Designing a minibinder against thymidylate kinase

An arginine projects from a helix near the start of thymidylate kinase, at a site formed by that helix, a later one and the protein's proline-rich tail. The binder facing it is a helical protein of 82 residues. However believable the effects on binding may seem, every structure and outcome here is computed, not measured.

Target sequence: MIVAMDGPDGAGKSTQVKRLASWSRSQGLSFRVVGKWQVFEEAQVPQARFLRGSTLDELRVCIAEMPNPARMLFLGWLNTLAAERARAAEEDLVVLDGYWIKHAATELLAGCPEKLVDAIVEAMAPVDTVVFFDVTPQEALRRKKGDITPYECGRDPRCRPESFLSHQTAVRDVMLDWADRRGWDVVRGNTAEAAAQQMRKLLAPKLGVEVNPRRPVAADTPAGH

Starting binder: GFMEEKFAEAQEIIALIRANKDPQARVDNAILTQDWVFDNHQEYLDMIGGPDDAVEARVEEIKAELQAIIDAGEEELEELAQ

Predicted structure:
């Protein structure tokens, strides 16, 4: 089963990936994470090997310098390879860590033609479930504790909180509209545990495992009840 | 009551987690225990039909203790990977 996870930065996606890994181990499920920033290191994706000489920071700088539509085309290419790699994976649970949603919304607002965005998105390999991690821009700003970038601020070089809130609101509105029209599952939680419970309610039936955790197996008392 | 029993079970689980020499098992079991305590707390609040500040404070203490185990175990795993 392939679960694509996307959403605004600061929504808790990386924490939920870690929690799913722990939960999968406790259920005896094989688990894999596939991400677009790691796919070019994989032997099964040799066509991306020309990127291996770059650090992630260098790659991010180059992407930020790309004009539209080149930036959307490159991100679309990379997301397509990651989705194809996830579809080829044989594990019980495959997490596609990042999908096209945040990037497509950001590039649309940056002036990428909507017809081009739509064509790229429709060409993506299908996944079994899309999970959108939602957070308000106010909560995302609080969680990031001032660790925000000019890109996250709508290209404001000052990284002002007002620019972050304005830009992230516009991006979020696009993504939520898509989530509604496409019928994606939206995860909202004020705590990691609340979001994890929503994830288990969604995924456990599809995997044929228990929805709610019992006492942890390694910490269970011997059968004597 | 219900939550007093769950708090006692959580303390037993925490002791077993701390005794486990495998840092991956400590992290995994601590995460699962946070989720288990959260689910039991939710069930309790549904049964009594409202909030309970004293129980919530105790839940937050247990969550914080488990979080310290997670953070320490993740640091240990990072060192072992070097």
């Amino acid at each position: 089963m392939i679960v694509a996870m996307d959403g605004p930065d600061g929504a808790g996606k990386s924490t939920q990936v870690k929690r799913l890994a722990s939960w999968s181990r406790s259920q005896g499920l094989s688990f894999r994470v596939v991400g677009k920033w790691q796919v070019f290191e994989e032997a099964q994706v040799p066509q991306a090997r020309f990127l291996r000489g770059s650090t992630l920071d260098e790659l991010r700088v180059c992407i930020a310098e790309m004009p539209n539509p080149a930036r959307m085309l490159f991100l679309g290419w990379l997301n397509t390879l990651a989705a194809e790699r996830a579809r080829a994976a044989e594990e019980d649970l495959v997490v596609l860590d990042g999908y096209w949603i945040k990037h497509a919304a950001t590039e649309l607002l940056a002036g990428c033609p909507e017809k081009l965005v739509d064509a790229i998105v429709e060409a993506m390999a299908p996944v079994d479930t899309v999970v959108f991690f939602d957070v308000t821009p106010q909560e995302a700003l609080r969680r990031k504790k001032g660790d925000i970038t000019p890109y996250e601020c709508g290209r404001d070089p000052r990284c002002r909180p007002e620019s972050f809130l304005s830009h992230q609101t516009a991006v979020r509105d696009v993504m939520l509209d898509w989530a509604d029209r496409r019928g994606w599952d939206v995860v909202r939680g004020n705590t990691a545990e609340a979001a994890a419970q929503q994830m288990r309610k969604l995924l456990a039936p599809k995997l044929g495992v228990e929805v709610n955790p019992r006492r942890p197996v390694a910490a269970d008392t011997p059968a004597g009840h | 009551g219900f939550m007093e029993e769950k708090f006692a079970e959580a303390q037993e689980i925490i002791a077993l987690i701390r005794a486990n020499k495998d840092p991956q098992a400590r992290v995994d079991n601590a995460i699962l225990t946070q989720d288990w305590v959260f689910d039991n707390h939710q069930e309790y609040l549904d049964m009594i039909g409202g909030p309970d500040d004293a129980v919530e404070a105790r839940v937050e203490e247990i969550k914080a203790e488990l979080q310290a185990i997670i953070d320490a175990g993740e640091e240990e795993l990072e060192e072992l990977a070097q």

That arginine is the target's Arg19, and it shares a salt bridge partner, the binder's Asp35, with the target's Arg200. The binder's second helix supplies most of the interface, while its first lies against the target's tail near Arg215. Each step edits the best design so far, the incumbent, and is compared with it.

1. D35Y replaces the binder's Asp35, the second-helix residue that pairs with the target's Arg19 and Arg200. The variant underperforms in silico and is dropped. The tyrosine rests against the target's Arg19, Ala196 and Arg200, but the salt bridges are gone, as is a hydrogen bond from binder Gln42 to target Gln197. A neutral ring probably cannot make up for a negative charge between arginines.

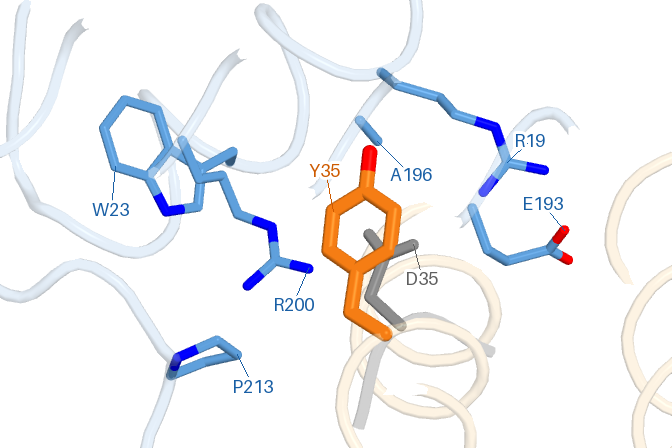
D35Y near the target's Arg19, Ala196 and Arg200, with the old side chain gray, the new one orange and target residues blue. Each close-up shows one of several predicted models, with close polar atoms joined by dashes; the discussion ignores those that don't recur across predictions.

2. F38Y adds a hydroxyl to the binder's Phe38, which lies against the target's Glu193, Ala194 and Gln197. This edit is expected to enhance affinity and enters the incumbent. The ring keeps the same neighbors, and binder Gln42 again loses its hydrogen bond. A hydroxyl may suit this partly polar surface, but the contacts do not explain the gain.

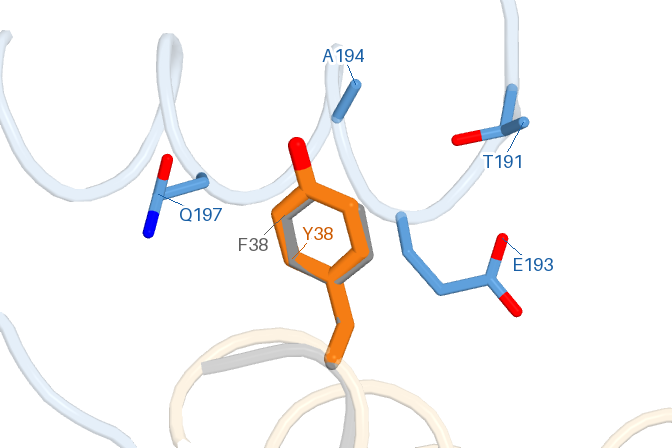
F38Y beside the target's Glu193, Ala194 and Gln197.

3. Q34K+D35Q+W36Y changes consecutive binder residues: Gln34 hydrogen-bonds to the target's Arg19, Asp35 bridges Arg19 and Arg200, and Trp36 touches Arg215. The variant underperforms badly in silico and is discarded. Lys34 pairs with target Glu193 but puts positive charge near Arg19. Gln35 offers hydrogen bonds in place of salt bridges, and Tyr36 lies along the target's Arg214 to Pro216. Poorer charge matching is a likely cause, though no edit is tested alone.

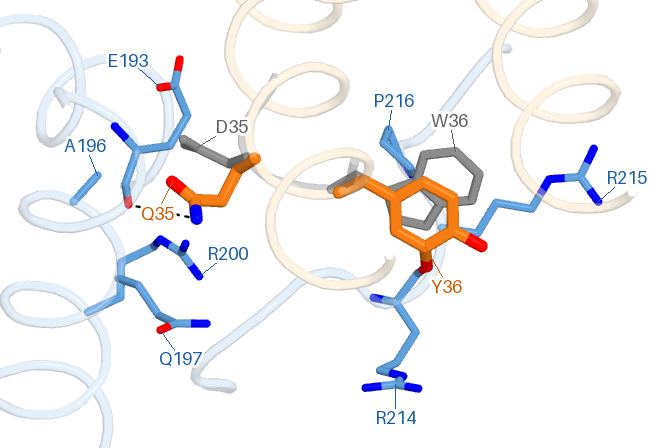
D35Q and W36Y with the target's Glu193, Arg200 and Arg214 to Pro216.

4. D35N+E74L alters the binder's Asp35, partner of the target's Arg19 and Arg200, and its third-helix Glu74, which forms a salt bridge with target Lys18. The pair is expected to reduce affinity sharply, so the incumbent stays. No reliable binding arrangement emerges, leaving no new contacts to read. Both edits remove an acid facing a basic residue, and either could be responsible.

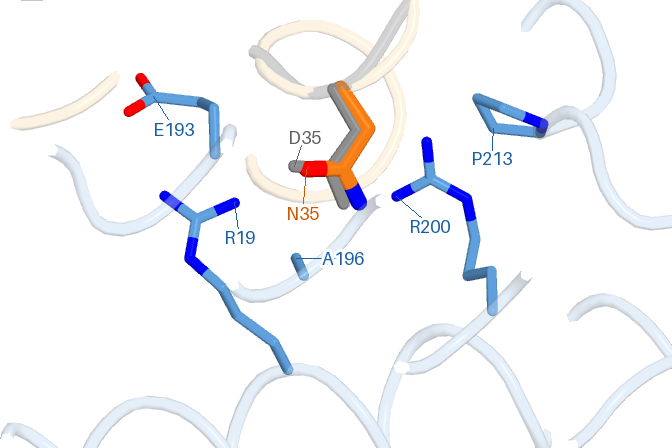
D35N, laid onto the earlier design's pose, near the target's Arg19 and Arg200.

5. L32M+D39F edits the binder's Leu32, which touches the target's Ser26 and Pro216, and Asp39, which hydrogen-bonds to Gln197, pairs with Arg200 and touches Pro213. The variant outperforms the incumbent in silico, and both edits are kept. Met32 retains the leucine's neighbors, Phe39 settles against the target's Asn212 and Pro213, and binder Trp36 gains contact with Arg214. Aromatic rings stack well on proline, which may outweigh the lost polar bonds, but the credit cannot be divided.

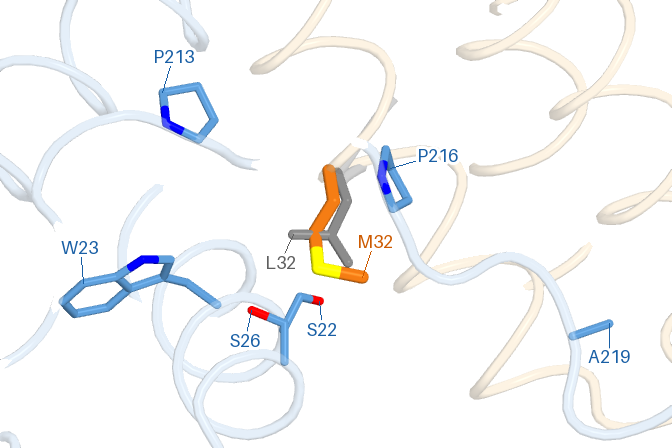
L32M among the target's Ser22, Trp23, Ser26 and Pro216.

6. I13Y+I31Q+M32L changes the binder's first-helix Ile13, next to target Arg215, along with Ile31, against target Arg19 and Ser22, and Met32, against Ser26 and Pro216. A large reduction in affinity is expected, and none is retained. Tyr13 hydrogen-bonds to Arg215 and Gln31 to Ser22, while Leu32 adds contact with target Pro213. However, position 31 no longer covers Arg19, and binder Glu12 loses its salt bridge to Arg215. The new hydrogen bonds may not repay those losses.

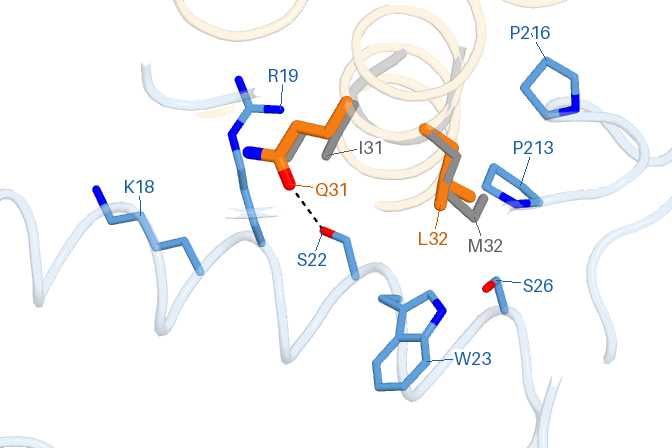
M32L and I31Q near the target's Arg19, Ser22, Ser26 and Pro216.

7. D28Y+W36V replaces the binder's Asp28, which hydrogen-bonds to the target's Ser22 and pairs with Arg25, and Trp36, which now spans the target's Pro213 to Pro216. In silico this variant underperforms by a wide margin, and it is set aside. It cannot be placed on the target with confidence. Losing a charged anchor, a broad ring against the tail, or both could account for that.

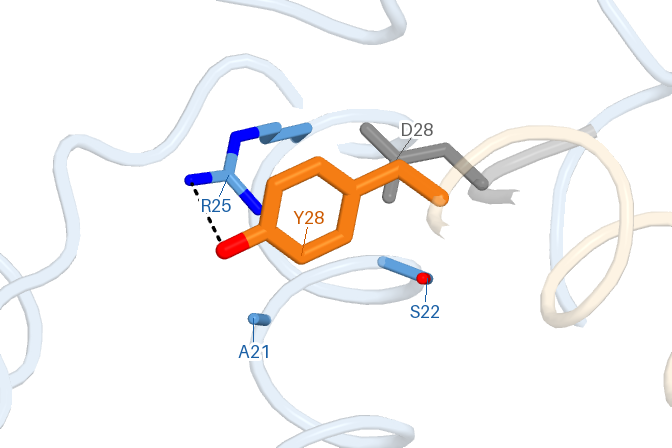
D28Y beside the target's Ala21, Ser22 and Arg25.

8. I13W+D28W+M32R puts large side chains in place of the binder's Ile13 (touching target Arg215), Asp28 (bonded to Ser22 and Arg25) and Met32 (touching Ser26 and Pro216). Affinity is expected to fall steeply, and the incumbent stands. The binder shifts, with Trp13 against the target's Arg215 and Pro216, Trp28 against Arg25 and His225, and Arg32 keeping the methionine's neighbors. Salt bridges from binder positions 12 and 28 disappear. Added bulk and positive charge may both sit poorly on this basic surface.

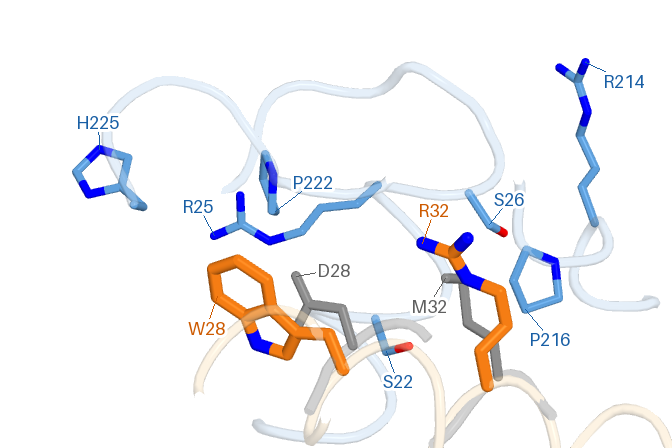
M32R and D28W with the target's Ser22, Arg25, Ser26, Pro216 and His225.

9. N20K+D28Y combines an edit at the binder's loop residue Asn20, which grazes the target's Ala219 and Asp220, with one at Asp28, partner of Ser22 and Arg25. The combination underperforms heavily in silico and is not adopted. Lys20 pairs with Asp220 and hydrogen-bonds to the tail's backbone. Tyr28 still touches Ser22 and Arg25 but bonds to neither. New links to the tail apparently fail to offset that loss.

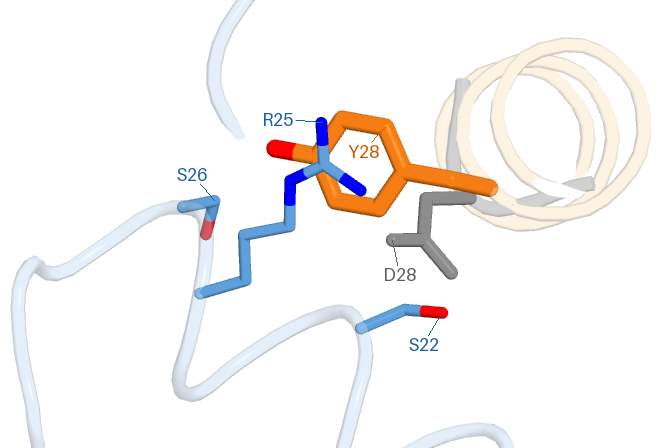
D28Y next to the target's Ser22, Arg25 and Ser26.

10. D35G removes the binder side chain that bridges the target's Arg19 and Arg200. On its own, this edit is expected to reduce affinity greatly, and Asp35 stays. The glycine only brushes the target's Arg200 and Pro213, and the binder shifts. Together with step 1, this suggests that the charge matters, although glycine also leaves a gap and may loosen the helix.

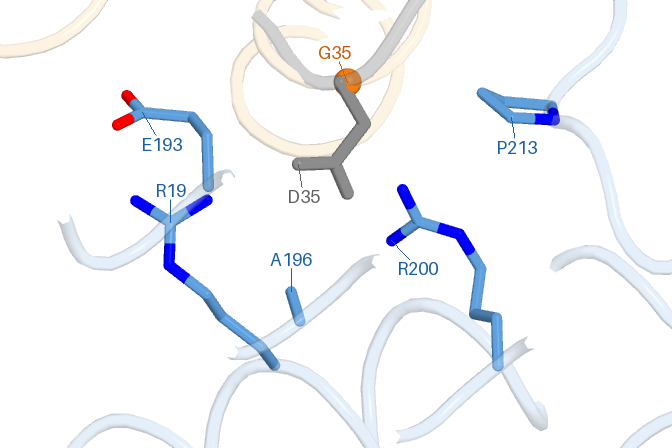
D35G near the target's Arg19, Arg200 and Pro213.

11. E9D+Q24K+D28L edits the binder's Glu9, paired with target Arg215, its Gln24, resting against Arg25, and its Asp28, bonded to Ser22 and Arg25. The result underperforms severely in silico, leaving the incumbent unchanged. Asp9 preserves its salt bridge, while Lys24 and Leu28 both meet the target's His225. Binder Asn29 gains a hydrogen bond to Arg25, but the salt bridge from position 28 is lost, a plausible contributor to the decline.

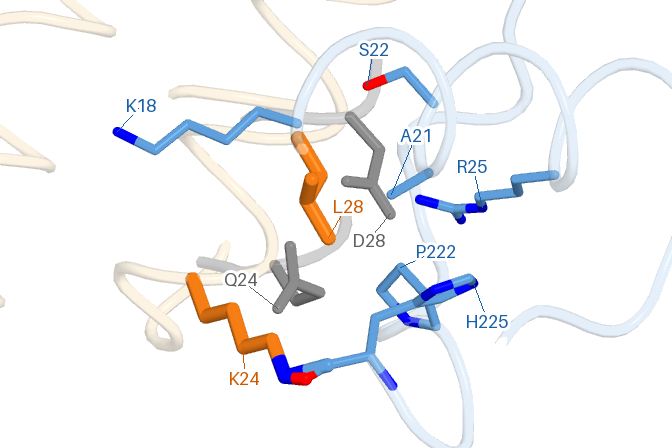
D28L and Q24K with the target's Ser22, Arg25, Pro222 and His225.

12. Q24N+D28S+Y38F trims the binder's Gln24 (against target Arg25), Asp28 (bonded to Ser22 and Arg25) and Tyr38 (against Glu193, Ala194 and Gln197). These edits are expected to reduce affinity substantially and are abandoned. Asn24 makes no lasting contact, Ser28 hydrogen-bonds to Arg25, and Phe38 keeps the tyrosine's neighbors. Undoing step 2 probably costs something, and a neutral serine may be a weak substitute for the acid.

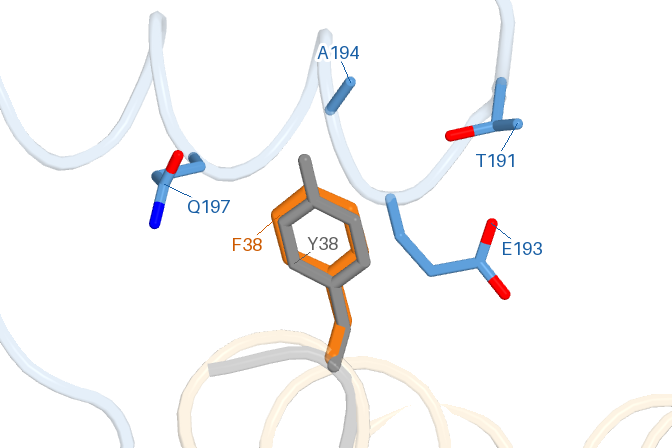
Y38F beside the target's Glu193, Ala194 and Gln197.

13. D28G changes only the binder's Asp28, with its hydrogen bond to the target's Ser22 and salt bridge to Arg25. The variant falls far below the incumbent in silico and is dropped. Glycine scarcely reaches Ser22, and binder Met32 loses contact with target Ser26. This isolated edit supports Asp28 as an anchor, consistent with every earlier replacement there, though helix destabilization could contribute.

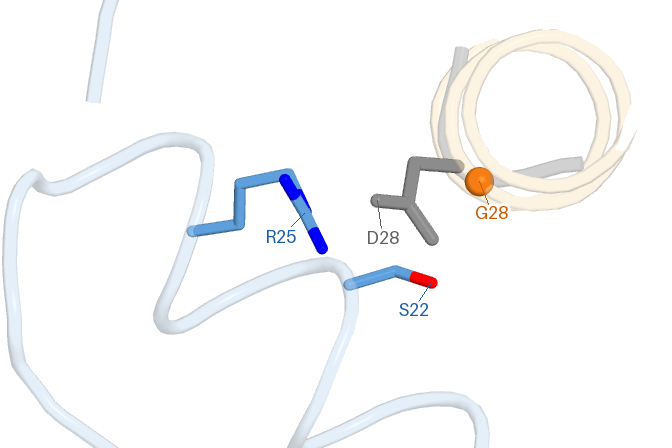
D28G facing the target's Ser22 and Arg25.

14. L16A shortens the binder's Leu16, a first-helix residue in faint contact with the target's Ala218 and Ala219. Affinity is expected to stay about the same, so the incumbent keeps its leucine. Ala16 sits against Ala219, as does binder Asn20. The larger side chain seems to add little at this edge of the interface.

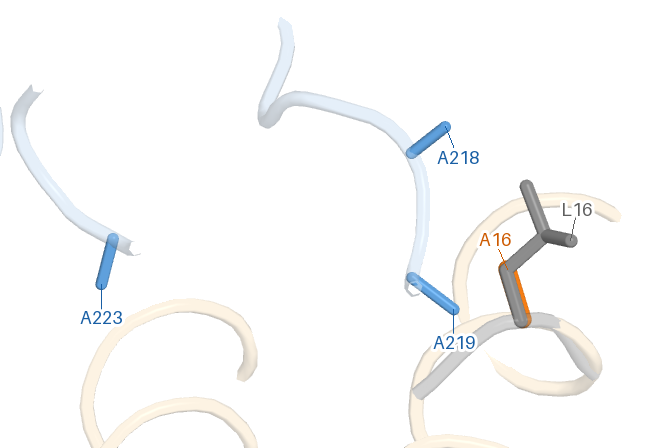
L16A near the target's Ala218, Ala219 and Ala223.

15. N29K replaces the binder's Asn29, which skims the target's tail from Pro216 to Ala218. The variant performs on a par with the incumbent in silico and is not carried forward. The lysine extends toward target Asp220 but forms no salt bridge. Its contacts remain light, which probably explains the lack of effect.

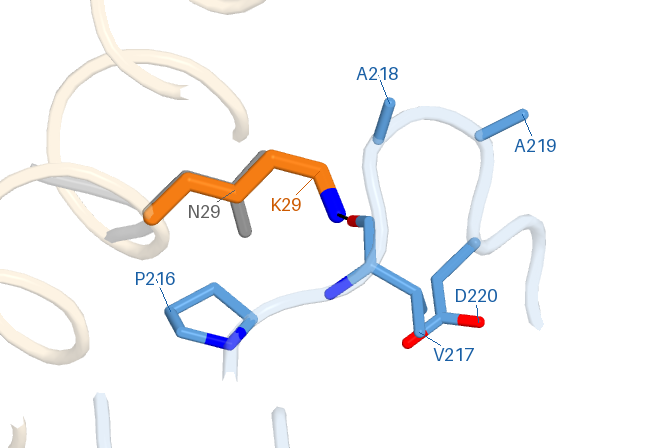
N29K alongside the target's Pro216 to Asp220.

16. K21P+N29Q changes the binder's Lys21, a loop residue with no lasting hold on the target, and Asn29, lightly in touch with target Pro216 to Ala218. No appreciable change in affinity is expected, and the incumbent remains. Pro21 also stays clear of the target, and Gln29 merely grazes Pro216. Both positions appear peripheral.

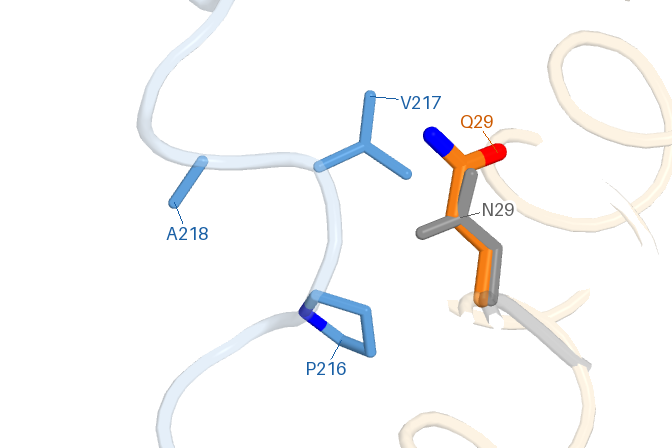
N29Q near the target's Pro216, Val217 and Ala218.

17. I31F+M32L+D35E edits the binder's Ile31 (against target Arg19 and Ser22), Met32 (against Ser26 and Pro216) and Asp35 (bridging Arg19 and Arg200). The variant is expected to enhance affinity and becomes the incumbent. Phe31 extends its reach to target Lys18, Leu32 keeps the same neighbors, and Glu35 preserves both salt bridges while touching target Ala196. Wider coverage with the charge intact is a likely explanation, though no edit can be singled out.

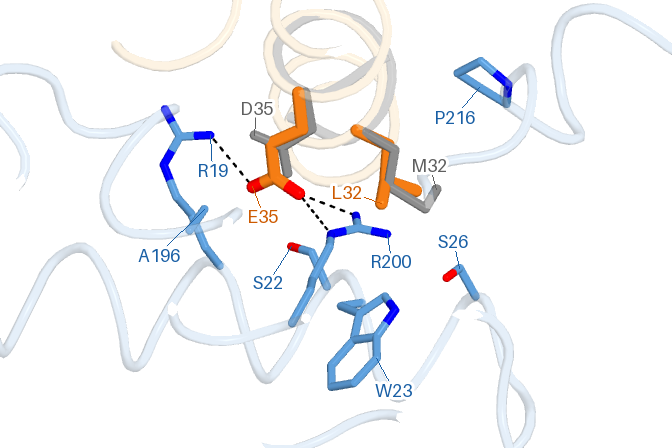
D35E and M32L with the target's Arg19, Ser26, Ala196, Arg200 and Pro216.

18. N29V+F31T+E35Y replaces the binder's Asn29, now against target Ala218, its Phe31, covering Lys18, Arg19 and Ser22, and its Glu35, paired with Arg19 and Arg200. The variant underperforms drastically in silico and is discarded. Its placement is too uncertain to give contacts. Position 29 tolerates earlier edits, so losing the ring and the acid is the likelier cause.

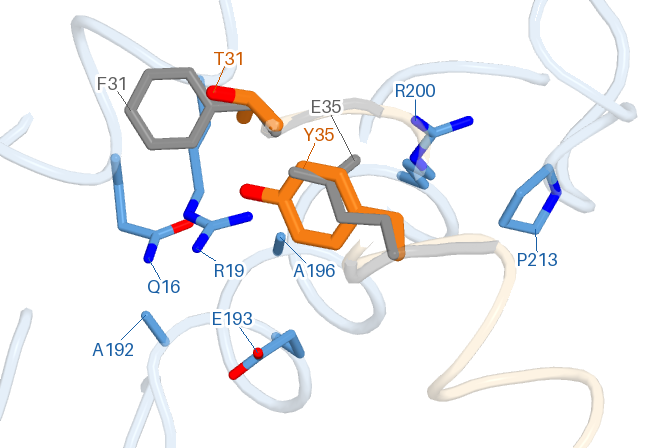
E35Y and F31T, laid onto the earlier design's pose, near the target's Arg19, Ala196 and Arg200.

The best design comes from step 17 and differs from the start by I31F+D35E+F38Y+D39F, with position 32 back at leucine. It far outperforms the starting binder in silico, and its interface is predicted with confidence.

Final binder: GFMEEKFAEAQEIIALIRANKDPQARVDNAFLTQEWVYFNHQEYLDMIGGPDDAVEARVEEIKAELQAIIDAGEEELEELAQ

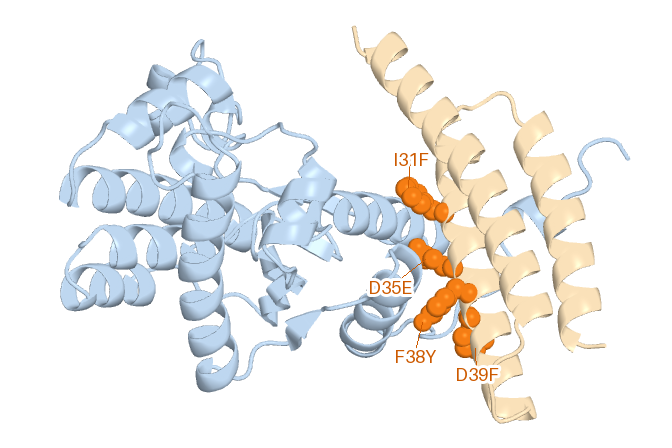
The final complex, with the target pale blue, the binder pale orange and side chains that differ from the start shown as orange spheres.

For this target, the predictions favor a binder whose second helix carries acids at position 28, facing the target's Ser22 and Arg25, and at position 35, between Arg19 and Arg200. Aspartate serves at 28, and aspartate or glutamate at 35. The binder's Glu9 and Glu12 also pair with target Arg215, Glu74 with Lys18 and Lys63 with Glu193, though none is tested alone.

Around these charges, the predictions favor rings on the binder: Phe31 over the target's Lys18, Arg19 and Ser22, Tyr38 against Glu193, Ala194 and Gln197, and Trp36 and Phe39 along the proline-rich tail. Only Tyr38 has support from an isolated edit. Leucine or methionine fits binder position 32, while positions 16, 21 and 29 appear more forgiving. The main thing to avoid is a neutral residue at 28 or 35, even one that makes new contacts. With less certainty, the predictions also disfavor positive charge beside the target's Arg19, polar residues at binder position 31 and smaller side chains at 36.